User: The target is the DUF6265 domain-containing protein from Asticcacaulis.

Target sequence: MKYLIVAGLLLSGSAQAQTVVDLSWLTGCWVQDKGARNITEHWTPADGGQLFGIGRTFSADKVLNYEFMVLGQRDGVLTFTAYPSGQAGASFPLKTYKDGEAVFENAAHDFPQRVIYKRGEGGTMSAAIEGTIKGQAKRIDFSYVTCPK

Starting nanobody, numbered sequentially along the chain: EVQLQASGGGFVQPGGSLRLSCAASGYTSDIPAIGWFRQAPGKEREFVSAIMSVFDGITYYADSVKGRFTISRDNSKNTVYLQMNSLRAEDTATYYCAPKYGYSSITSVGAYQYWGQGTQVTVSS

Reply: Every structure and every effect on binding described here is computed rather than measured.

User: What do V54->L, F55->D and Q113->F do to the nanobody?

Reply: Together they are expected to reduce affinity sharply, so the starting design remains the incumbent. In CDR2, V54 touches target I140, and F55 rests against target F111, I133, K138, R139 and I140. In CDR3, Q113 hydrogen-bonds to target S85 and the Y66 backbone. The mutant cannot be placed reliably, perhaps because aspartate puts charge on a greasy patch while phenylalanine cannot make glutamine's hydrogen bonds.

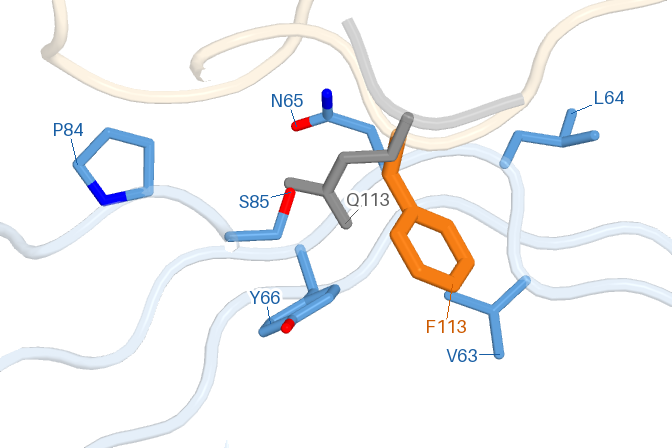
Q113->F near target N65, Y66 and S85, with the old side chain gray, the new one orange and target residues blue. These views use one predicted model apiece and draw its polar contacts as dashes; the text counts only contacts that most of the models share.

User: How about Y103->H, S105->Y and I106->L in CDR3?

Reply: Expect a large reduction in affinity. The binder's Y103 hydrogen-bonds to target E41 and Y117 and nestles among M69, F80, V115 and I129. Its S105 touches target H109, while I106 only grazes target F111. Histidine may be too short and polar to replace that tyrosine, though no dependable pose emerges to confirm it.

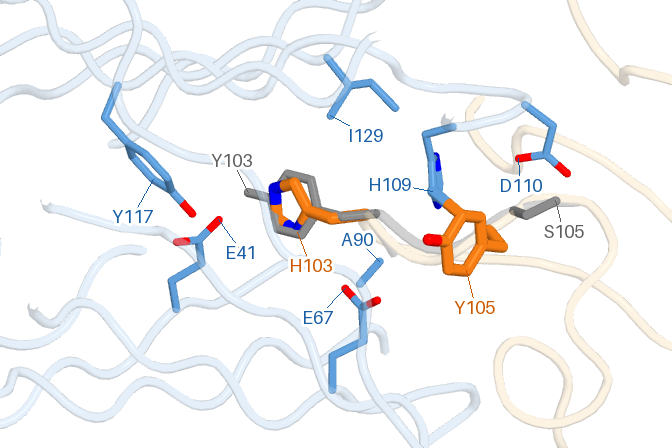
Y103->H and S105->Y near target E41, E67, H109 and Y117.

User: And Y27->V with F55->I?

Reply: This pair is also expected to reduce affinity greatly, and its binding mode is unresolved. Y27, in CDR1, has no lasting contact with the target, making F55 the likelier cause. Isoleucine is still hydrophobic but may not cover target F111, I133 and I140 as a flat ring does.

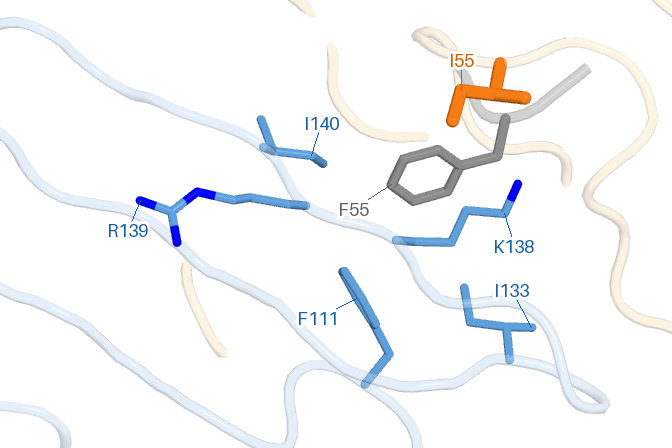
F55->I beside target F111, I133 and I140.

User: What happens with Y27->H and G102->F?

Reply: Affinity is expected to be reduced. The binder's G102 lies at the edge of contact with target N65 and E67, where a bulky ring could crowd polar groups or restrict CDR3's backbone. The mutant's placement is uncertain, and an indirect effect from Y27->H remains possible.

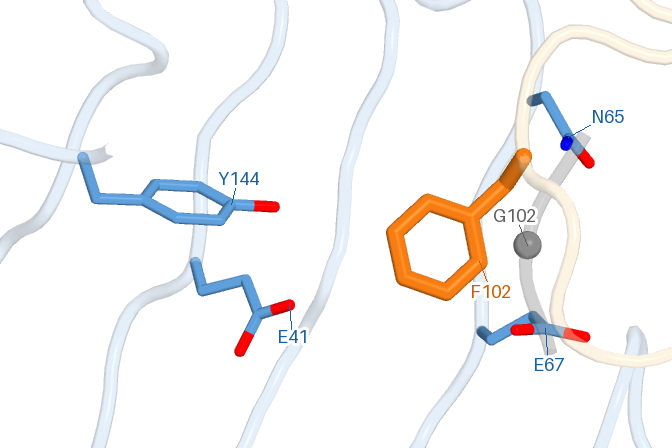
G102->F near target E41, N65 and E67.

User: What about S104->T with Y114->E?

Reply: These substitutions are expected to enhance affinity, and the mutant becomes the incumbent. The binder's S104 hydrogen-bonded to target E67 and touched P84, whereas threonine, with its extra methyl, meets target F111 and P112. Binder Y114 lay against target K62 and L64, hydrogen-bonding to the lysine, and glutamate forms a salt bridge with it instead.

The pose shifts too. Binder Y103 leaves target E41 and reaches I140, while binder T59 and Y101 gain backbone hydrogen bonds to target K134 and N65, respectively. This reseating may matter as much as either side chain.

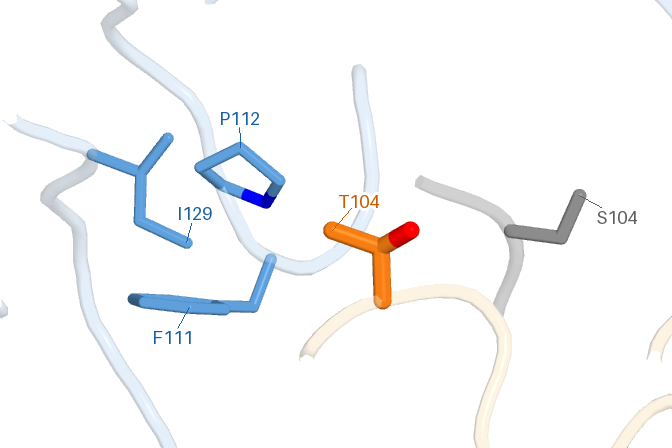
S104->T near target F111, P112 and I129, with the old binder laid onto the new pose.

User: From there, what do T104->G, S105->A and A111->D do?

Reply: They are expected to reduce affinity considerably. Glycine gives up T104's contact with target F111 and P112, and alanine loses the hydrogen bond S105 now makes to target Q87. Aspartate bonds to Q87, which binder A111 merely touched, but apparently cannot compensate. Backbone hydrogen bonds from binder D30 to target R37 and binder Y101 to target N65 also disappear.

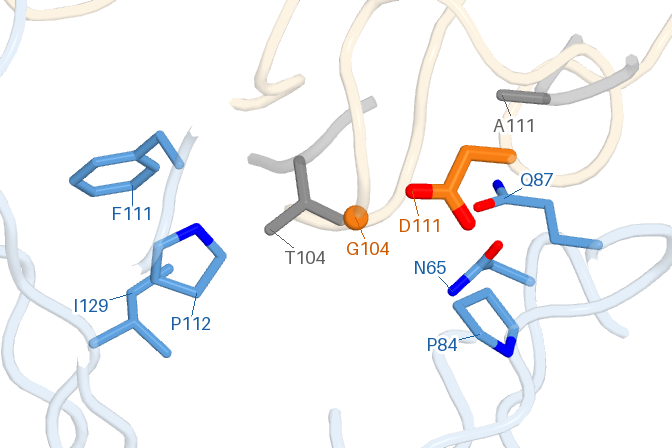
A111->D and T104->G near target Q87, F111 and P112.

User: How do Y101->D, Y103->D and T104->N fare?

Reply: A steep reduction in affinity is expected, with no trustworthy pose. In the incumbent, Y101 leans on target L64, Y103 on target I129, I140 and F142, and T104 on target F111 and P112. All these partners are nonpolar, so they probably offer charged or polar replacements little return for shedding water.

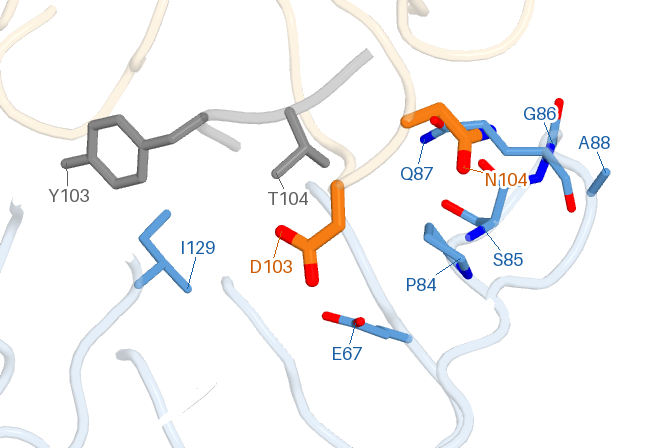
Y103->D and T104->N near target E67, Q87 and I129, with the mutant laid onto the incumbent's pose.

User: What of D30->H, F55->T and G110->S?

Reply: The mutant is expected to have much reduced affinity and finds no convincing position on the target. Binder D30 bonds to target R37 through its backbone, which histidine could in principle preserve, and binder G110 only brushes target S85, G86 and Q87. The clearest suspect is the small, polar threonine replacing F55's ring beside target F111, I133 and I140.

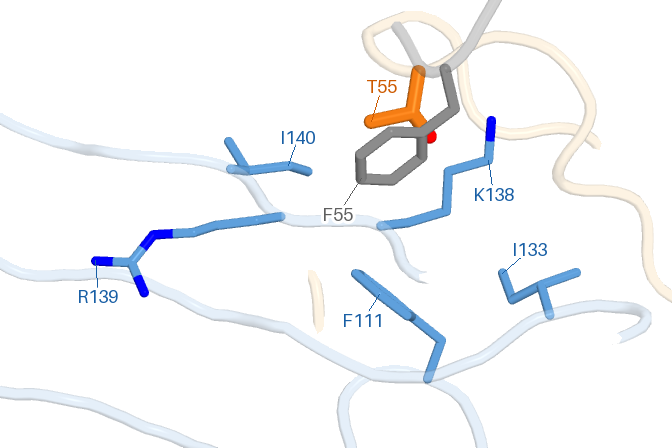
F55->T beside target F111, I133 and I140.

User: And F55->V, Y101->S and S105->V?

Reply: Here too, affinity is expected to be strongly reduced. No reliable complex emerges, but shrinking F55 and Y101 would plausibly uncover the target's I133 patch and L64. Valine also lacks the hydroxyl that binder S105 offers target Q87. Their separate shares are unknown.

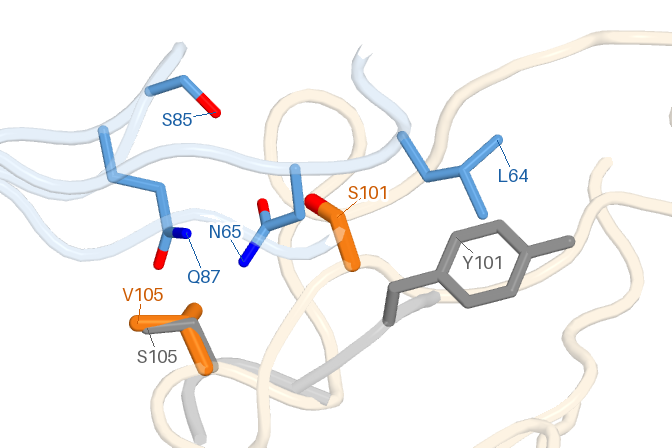
Y101->S and S105->V near target L64, N65 and Q87, with the mutant laid onto the incumbent's pose.

User: What does Y103->R do alongside S105->P?

Reply: The combination is expected to reduce affinity substantially. Where tyrosine met target I129, I140 and F142, arginine forms salt bridges with target E41 and E67 and lies along F80, V115 and I129. Proline trades the hydrogen bond to target Q87 for contact with A90 and H109. The binder shifts, and its Y101 loses target L64 and N65. The new charge pairs may not repay those losses and the cost of burying charge.

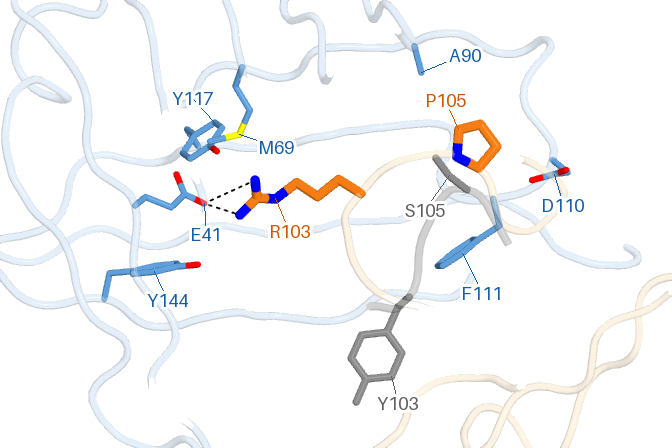
Y103->R and S105->P near target E41, A90 and Y117, with the old binder laid onto the new pose.

User: What about T104->S with Q113->A?

Reply: A large reduction in affinity is expected. Serine abandons target F111 and P112 for E67 and P84, as in the starting design. Alanine touches target N65, where glutamine had been skimming S85 and G86. The pose moves, returning binder Y103 to target E41 and breaking binder T59's bond to target K134. This suggests that residue 104 helps set how the nanobody sits.

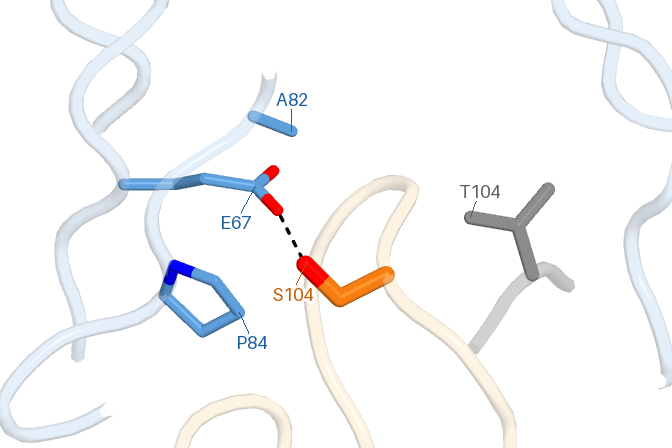
T104->S near target E67, A82 and P84, with the old binder laid onto the new pose.

User: And S53->L, T104->S and E114->Y?

Reply: That set is expected to reduce affinity markedly. Neither serine nor leucine at CDR2 position 53 steadily contacts the target. Tyrosine exchanges the salt bridge to target K62 for packing against K62 and L64. Serine at 104 again turns to target E67 and P84, and as the pose shifts, binder Y103 leaves target I140 for E41. The repeated shift implicates T104->S, although it is never tested alone.

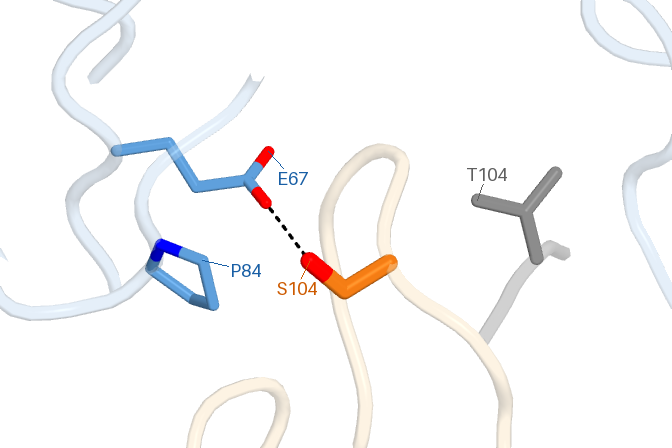
T104->S near target E67 and P84, with the old binder laid onto the new pose.

User: How do F55->Y, S105->Y and E114->W turn out?

Reply: Affinity is expected to be reduced by a wide margin. Tyrosine 55 hydrogen-bonds to the target's R139 backbone but loses phenylalanine's contacts with F111, I133 and I140. Tyrosine 105 swaps a hydrogen bond to target Q87 for one to H109. Tryptophan gives up the salt bridge, lying against target K62 and L64 and bonding to the L64 backbone. The hydrophobic contacts lost at 55 seem the likeliest cost.

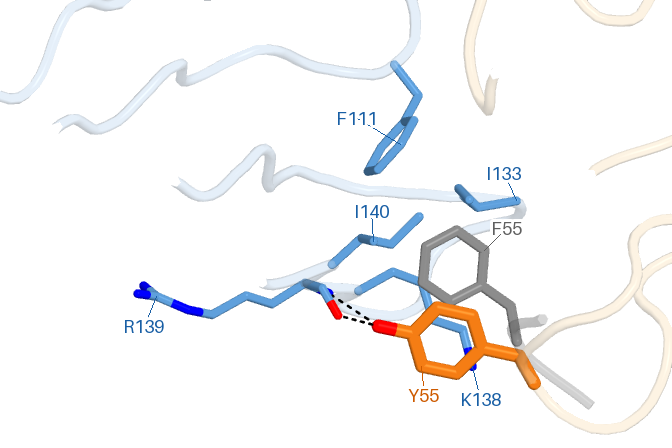
F55->Y among target F111, I133, K138, R139 and I140.

User: What comes of S105->G, Q113->H and E114->Y?

Reply: This mutant is expected to enhance affinity and takes over as the incumbent. Histidine settles against target S85, which glutamine only skimmed, and hydrogen-bonds to its side chain and backbone. Tyrosine covers target K62 and L64 and bonds to the V63 backbone, so glutamate's salt bridge appears dispensable. Glycine loses serine's bond to target Q87, but binder K100 and T104 now supply their own, with T104 leaving target P112. The gain cannot be assigned to a single substitution.

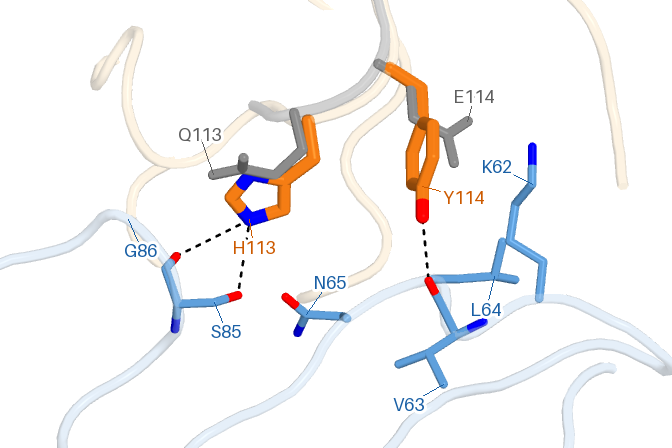
Q113->H and E114->Y near target K62, V63, L64 and S85.

User: And T104->P with G105->S?

Reply: These are expected to reduce affinity heavily. Proline touches target P112 but cannot make threonine's hydrogen bond to Q87. Serine bonds to Q87, which glycine hardly reached, yet binder K100 loses that partner. Binder V54 also parts from target I140, and binder Y101 loses its backbone bond to target N65. Proline's rigidity may distort the loop.

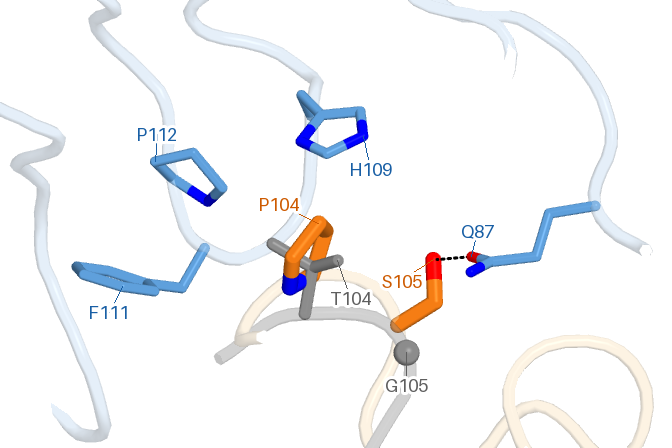
T104->P and G105->S near target Q87, F111 and P112.

User: Which design is best overall?

Reply: The incumbent carrying S104->T, S105->G and Q113->H, with Y114 restored. It has a confidently modelled interface and is expected to have greatly enhanced affinity over the start.

Its sequence: EVQLQASGGGFVQPGGSLRLSCAASGYTSDIPAIGWFRQAPGKEREFVSAIMSVFDGITYYADSVKGRFTISRDNSKNTVYLQMNSLRAEDTATYYCAPKYGYTGITSVGAYHYWGQGTQVTVSS

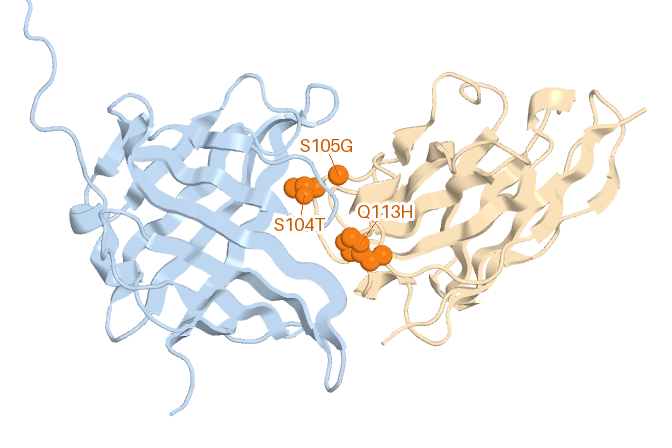
The whole final complex, with the target pale blue, the binder pale orange and side chains that differ from the start as orange spheres.

User: What does this target want from a binder?

Reply: The predictions favor aromatic cover for its hydrophobic surfaces: binder F55 against target F111, I133 and I140, Y103 against target I129, I140 and F142, and Y101 against target L64. Binder V54 and I58 add aliphatic contacts. Every mutant replacing F55, Y101 or Y103 fares much worse, though each also carries other substitutions.

Around that core, they favor hydrogen bonds from binder K100 and T104 to target Q87, and from H113 to target S85, with a small residue at 105. Beside target K62, both tyrosine and glutamate at 114 appear in improved designs, and the best combines Y114 with a salt bridge from framework E1. Backbone bonds from binder D30, T59 and Y101 to target R37, K134 and N65 complete the fit.

The predictions argue against shrinking the core aromatics or adding polarity to them, against serine, glycine, asparagine or proline at 104, and more tentatively against bulk at 102. New hydrogen bonds or salt bridges do not appear to make up for disturbing that core.